Minibinder against a flavodoxin-like domain: notes on the interface, swap by swap

The target is a flavodoxin-like domain-containing protein, and the sequence used here may be one domain of it. Domains of this family typically bind a flavin cofactor.

Target sequence: MKTLVVFYSRSGTTKRVAEELAKALNADVDEVIDKKSRRGIIGFLRAGYDATRGKTTEIEFTKDPSKYDLVIVGTPVWNGRITPAIKTYLLRNRERIKGAVFFATCAGRAGKCLEQMEELYGDKALLKKTIVKKELEKGIRELKEELKALITT

The site combines a helical stretch with several loops. The helical part runs from Ile41 to Arg53 and offers a greasy patch (Ile41, Ile42, Phe44, Leu45), then Gly48, Tyr49 and Thr52, with Arg46 and Arg53 adding positive charge. The loops contribute Val77 to Arg81, including Trp78 and Asn79, and a second segment with Ala107, Arg109 and Gly111.

The binder is a 91-residue minibinder.

Starting binder sequence: QFFYDFLQEAAEELRASPNRSAKEERILKIISAAMKAWKQSGGGDDDSEVYWAALMKVLDKIEESEDEDDEEDEAADEEEVDAVKALLRRR

Here is the predicted structure of the unmutated complex.
Amino acid sequence: MKTLVVFYSRSGTTKRVAEELAKALNADVDEVIDKKSRRGIIGFLRAGYDATRGKTTEIEFTKDPSKYDLVIVGTPVWNGRITPAIKTYLLRNRERIKGAVFFATCAGRAGKCLEQMEELYGDKALLKKTIVKKELEKGIRELKEELKALITT
Amino acid sequence: QFFYDFLQEAAEELRASPNRSAKEERILKIISAAMKAWKQSGGGDDDSEVYWAALMKVLDKIEESEDEDDEEDEAADEEEVDAVKALLRRR
């Protein structure tokens, strides 16, 4: 099962999860770049506003998801919502994703984020996982186990 | 609720930073005051857009002032805190 891990990360937490999953699955990785700056604490606060307003953004990515059987899409949660970068990615690519897994990284509660991802995708995800930052290693381990079980069936 | 949790995350990030700039110190003060005012007003999910708008206005003022001198005015800091409190009281 040819697998791609697509992610957006501002502070590196989601990137770390994505890279660990890709290593465990021998999967390709594609980082979605948000062309709007999210640097610094002001960038963080404005990011919450943009997510709350349901905004899209300008993005860059490099891999074609249609070449994969499984696409794992990861996003941090901003104010209980999907990030603009991953919202934009899903809107552009949903018809080119044969099978999807979603994960969301959050400090607290994921809110609507995973539901928004599934709504944007327009089909059922094979797995949806919230990974809480305080329990990051546990969340990564559990998601690895769930993904390996999914792939080997 | 999510607004409060989000501001708490921002405050925690700032407090963990070893070398906060004067601008970051102003933002930490404003976030802390906003969290306190939100809690005291009994804010709920229905009011989150108003709180966001008030915060964005304050952030715009901070960015317009630039960070040319780090010795920020205490009077300016109190004015920014008071502006957030006043906007949060508009219900």

Three binder helices face the target. On helix 1, Phe2 and Phe6 reach the loops, Phe6 also touches target Phe44 and Leu45, and Leu14 rests on Ile41. Ile27 on helix 2 covers Ile41 and Ile42. On helix 3, Trp52 and Met56 meet Tyr49, while Leu59 touches Leu45. Charged pairs surround this core: the binder's Asp5 with Arg109, Glu13 with Arg10, and Asp60 and Glu63 with Arg46.

Every structure here is a computed model, and every change in binding was judged by a structure prediction model's confidence in the interface, with nothing tested in the lab.

The first candidate is E24K, on helix 2. With E24K installed, the binder will prove an inferior binder, according to the prediction, and the starting design remains the incumbent. Glu24 sits at the rim, only grazing target Ile41, and with Lys24 the model no longer settles on a trustworthy pose. The site is rich in arginine, so trading a negative charge for a positive one may be unfavorable here; that is an inference, as the lost contact is too small to explain much.

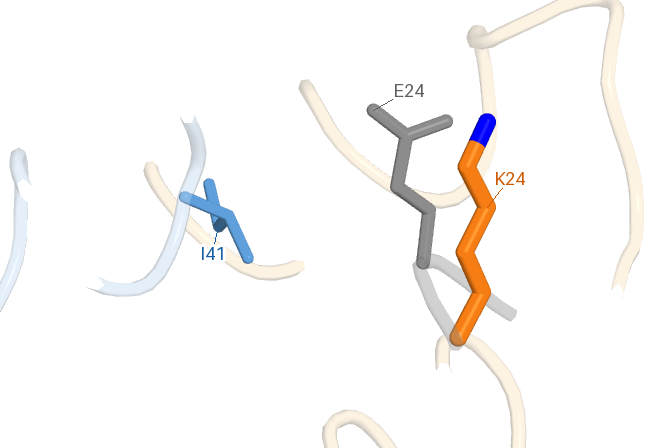
E24K on the binder, with the old side chain in gray, the new one in orange and target Ile41 in blue. These views use one predicted model apiece and draw its polar contacts as dashes; a bond that most other predictions lack is treated as absent in the text.

The next candidate is I31A, further along helix 2. The I31A variant binds the target much worse, probably, so the incumbent stays. Ile31 has only a light touch on target Leu45, and once it becomes alanine the predicted pose is again unreliable. So slight a contact does not account for so large a predicted loss, and the model gives no clear reason.

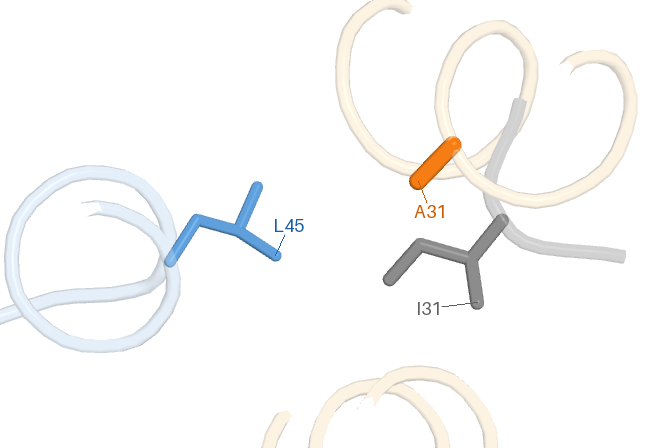
I31A on the binder, shown with target Leu45.

Next is F6W, in the middle of helix 1. Within the binder, the F6W change increases its predicted affinity for the target, and this candidate becomes the incumbent. Phe6 already lies against Phe44, Leu45, Gly48, Trp78 and Asn79. Trp6 keeps all of those contacts, adds Ala47, and its side chain hydrogen-bonds to the backbone of Phe44. A larger aromatic ring that can also hydrogen-bond plausibly suits this mostly nonpolar pocket. Some contacts elsewhere shift too: Glu49 now pairs with Arg53, while Glu13 lets go of Arg10.

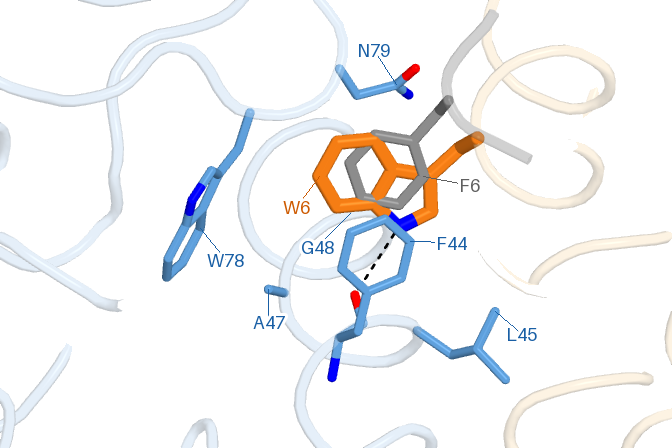
F6W on the binder, with target residues Phe44, Leu45, Ala47, Gly48, Trp78 and Asn79.

L14K, near the end of helix 1, comes next. With L14K, predicted binding comes out far weaker than for the running best, and F6W remains the incumbent. Leu14 lies on target Ile41, nonpolar against nonpolar. Lys14 still touches Ile41, but it brings a charge to a greasy contact, which is the likely problem. Nearby, Ala10 loses Ile41 and Trp6 loses Ala47.

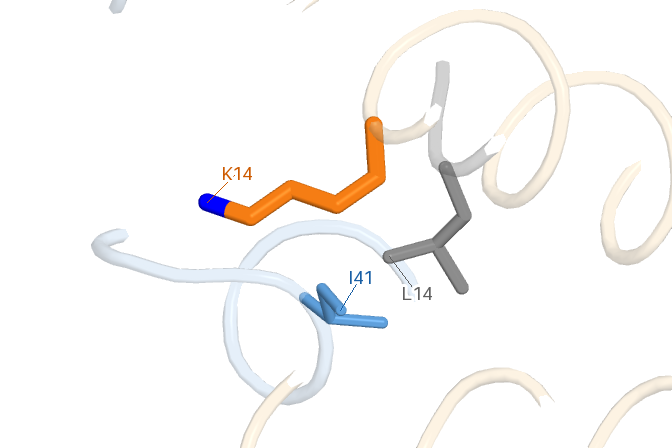
L14K on the binder, with the old binder laid onto the new pose and target Ile41 drawn.

The next candidate joins two swaps, F2L + I31T, on helices 1 and 2. With F2L + I31T installed, the binder will prove an equivalent binder, by prediction, and the incumbent is kept. Phe2 touches Asn79, Gly80 and Arg109; Leu2 gives up Gly80 but holds the other two. Thr31 keeps only a trace of the contact that Ile31 makes with Leu45. The binder's Leu7 and Met56 both pick up Leu45, which may make up for some of this.

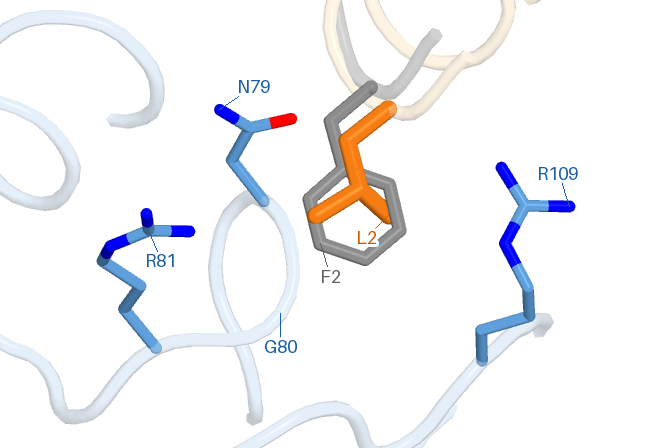
F2L on the binder, with target residues Asn79, Gly80, Arg81 and Arg109.

Another pair follows, E9Q + S48Q, on helices 1 and 3. The E9Q + S48Q variant binds the target better, probably, and becomes the new incumbent. Gln9 stays against target Phe44, as Glu9 did, but without the charge. Ser48 makes no lasting contact, whereas Gln48 reaches Thr52 and hydrogen-bonds to Asn79. The backbone of the binder's Phe3 also gains a hydrogen bond to Asn79. The longer polar side chain at 48 is a plausible source of the gain, though the two swaps are not separated.

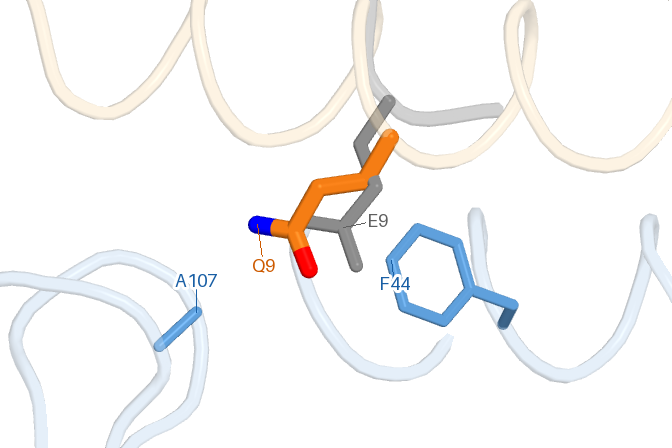
E9Q on the binder, with target residues Phe44 and Ala107.

E13S, on helix 1, is tried next. Within the binder, the E13S change does not alter its predicted affinity for the target, and the incumbent stays. Glu13 lies against Ile41 and no longer pairs with Arg10, as it did at the start. The shorter Ser13 hardly reaches Ile41. The contact seems to have been worth little, as one might expect of a charged residue beside a greasy one.

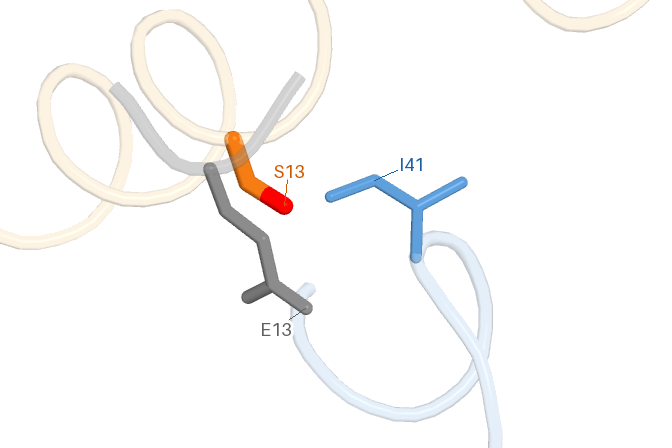
E13S on the binder, shown with target Ile41.

L14V + A53D pairs a swap on helix 1 with one on helix 3. With L14V + A53D, predicted binding comes out weaker than for the running best, so the incumbent holds. Val14 still meets Ile41, though with a smaller side chain than leucine. Ala53 has no steady partner, while Asp53 forms a salt bridge with target Arg53. The new charge pair evidently doesn't rescue the candidate, and the contacts don't show which swap costs more.

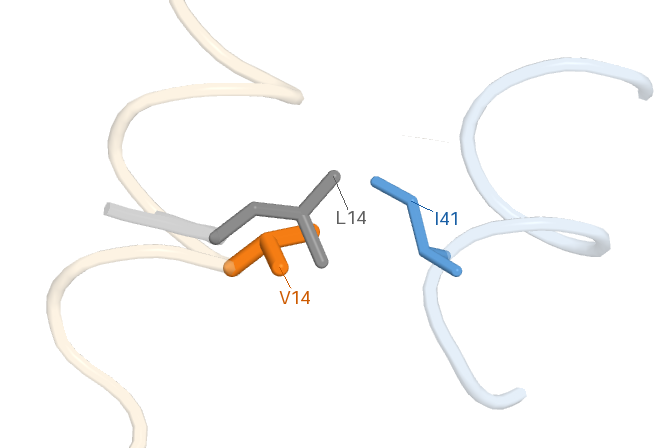
L14V on the binder, shown with target Ile41.

I27A + L59V trims two greasy side chains, on helices 2 and 3. With I27A + L59V installed, the binder will prove a far inferior binder, according to the prediction, and the incumbent is unchanged. Ile27 covers Ile41 and Ile42; Ala27 only brushes Ile41. Leu59 sits on Leu45, while Val59 moves to Ile42. Less nonpolar bulk against a nonpolar patch is a reasonable explanation, but the share of each swap is unknown.

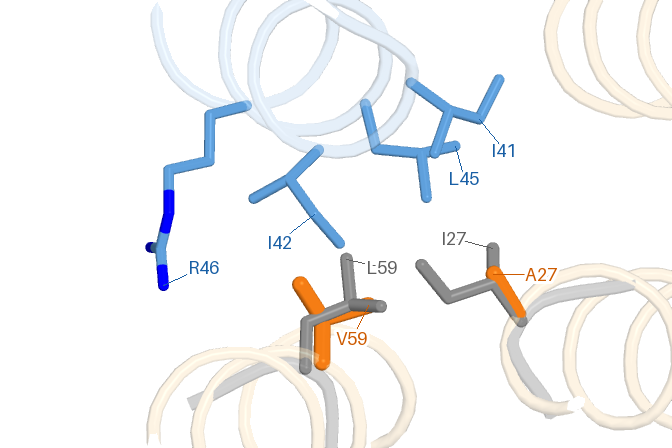
I27A and L59V on the binder, with target residues Ile41, Ile42, Leu45 and Arg46.

I31A returns in the next candidate, now joined to a helix 3 swap as I31A + D60E. The I31A + D60E variant binds the target much worse, probably, and the incumbent stays. Ala31 loses Leu45 altogether. Asp60 forms a salt bridge with Arg46, and Glu60, with the same charge on a longer side chain, fails to keep it. I31A also scored far worse alone in the starting design, so it may well matter here, but how much D60E adds cannot be told.

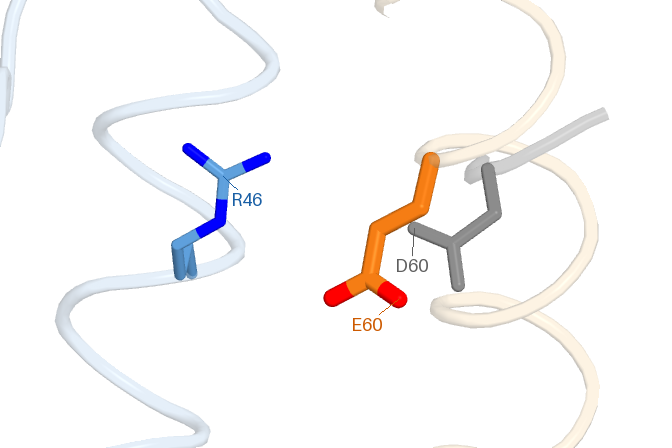
D60E on the binder, shown with target Arg46.

Q48H revisits position 48 on helix 3. Within the binder, the Q48H change decreases its predicted affinity for the target, and Gln48 stays in the incumbent. Gln48 touches Thr52 and hydrogen-bonds to Asn79. His48 loses that hydrogen bond and barely meets Thr52, while Phe3's backbone bond to Asn79 goes as well. Losing polar contacts with Asn79 is the likely cause.

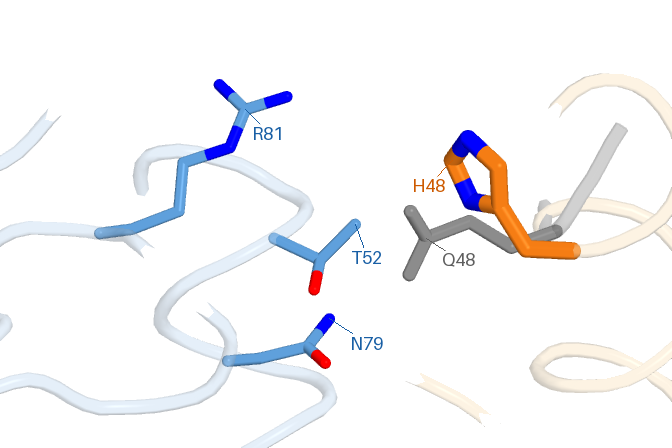
Q48H on the binder, with target residues Thr52, Asn79 and Arg81.

I31L + M56L puts leucine at two positions, on helices 2 and 3. With I31L + M56L, predicted binding comes out weaker than for the running best, and the incumbent holds. Both leucines keep the direct contacts of the residues they replace: Leu31 with Leu45, and Leu56 with Arg46 and Tyr49. What disappears lies elsewhere, between Ile27 and Ile41 and between the binder's Trp52 and target Thr52. The direct contacts do not explain the drop.

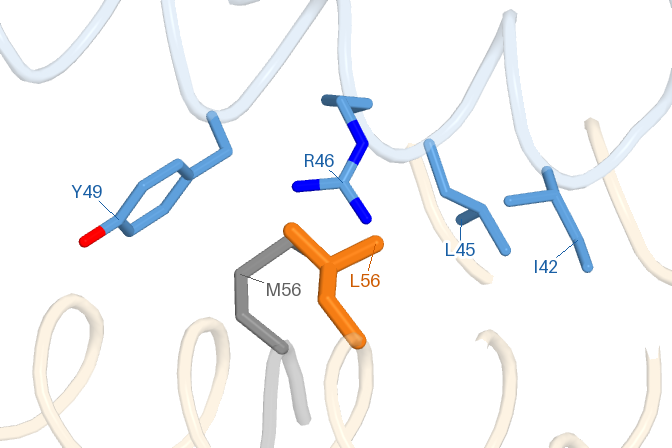
M56L on the binder, with target residues Ile42, Leu45, Arg46 and Tyr49.

L14V + E49W combines the helix 1 valine with a large aromatic on helix 3. With L14V + E49W installed, the binder will prove an inferior binder, by prediction, and the incumbent remains. Val14 keeps Ile41. Glu49 only grazes Arg53, whereas Trp49 lies against both Thr52 and Arg53. Even so, Trp52 loses Thr52, and the added contact does not pay off overall. L14V is present in both of its weaker candidates, each time with a partner, so its own cost stays uncertain.

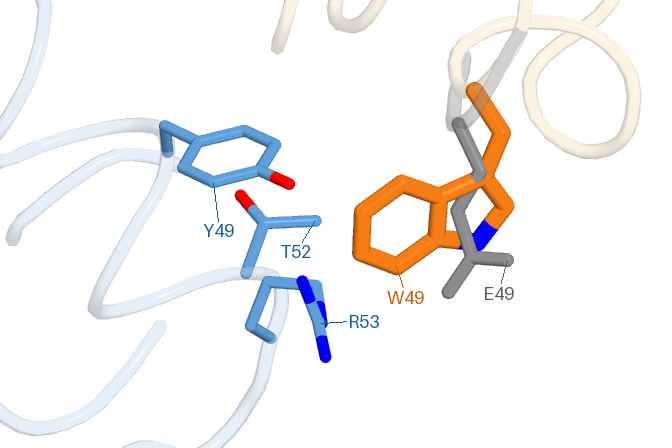
E49W on the binder, with target residues Tyr49, Thr52 and Arg53.

W52F, on helix 3, comes next. The W52F variant binds the target about equally, probably, and the incumbent is retained. Trp52 touches Gly48, Tyr49 and Thr52 and hydrogen-bonds to Thr52. Phe52 loses Thr52 but keeps the other two and gains Leu45. An aromatic ring remains against the same surface, which may be why little changes, even though Glu63 drops its salt bridge with Arg46.

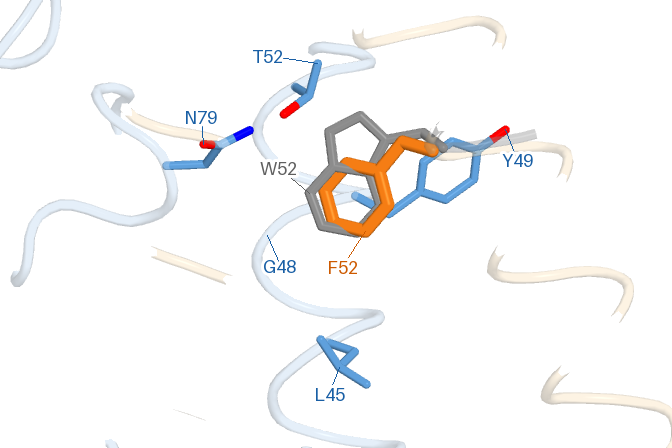
W52F on the binder, with target residues Leu45, Gly48, Tyr49, Thr52 and Asn79.

E49L + E63D makes two changes on helix 3. Within the binder, the E49L + E63D change increases its predicted affinity for the target, and this candidate becomes the incumbent. Glu49 scarcely touches Arg53; Leu49 lies against Thr52 and Arg53. Asp63 keeps Ile42 but gives up Glu63's salt bridge with Arg46. The extra nonpolar contact from Leu49 may help, but the swaps came together and the credit cannot be divided.

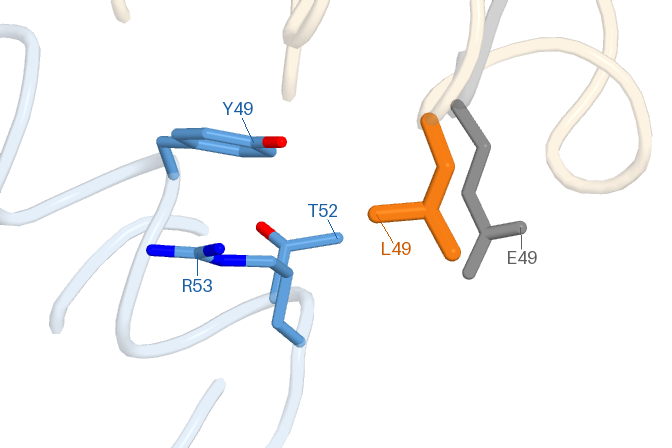
E49L on the binder, with target residues Tyr49, Thr52 and Arg53.

That candidate is the best of the series. It carries F6W, E9Q, S48Q, E49L and E63D, and is predicted to bind far better than the starting design, with a confidently modelled interface.

Final binder sequence: QFFYDWLQQAAEELRASPNRSAKEERILKIISAAMKAWKQSGGGDDDQLVYWAALMKVLDKIDESEDEDDEEDEAADEEEVDAVKALLRRR

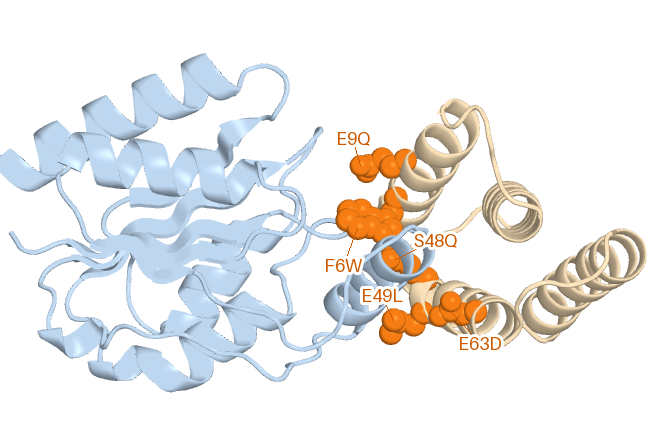
The whole final complex, with the target in pale blue, the binder in pale orange and the side chains that differ from the start as orange spheres.

What this target wants, as far as the predictions favor anything, is a greasy core with well-placed polar contacts around it. Position 6 carries much of the interface and favors tryptophan over phenylalanine. Position 14 wants a nonpolar side chain on Ile41: lysine is heavily penalized, and valine appears only in weaker pairs. Positions 27 and 59 seem to need their bulk, though they were trimmed only together. Position 52 accepts either tryptophan or phenylalanine.

Among the polar positions, 48 favors glutamine, which reaches Asn79 where histidine does not. Asp60 pairs with Arg46 and is best left alone, although its only swap was tested alongside I31A. Asp5 holds Arg109 throughout and was never varied. Leucine at 49 looks favorable, with the doubt that it arrived alongside E63D, while position 13 tolerates serine.

The things to avoid are a positive charge at 14 or 24 and alanine at 31. Position 31 deserves caution: alanine does badly both times, yet threonine, paired with F2L, costs nothing noticeable, so size alone is not the rule. Nor does an added contact guarantee a gain, as the candidates with A53D and E49W show.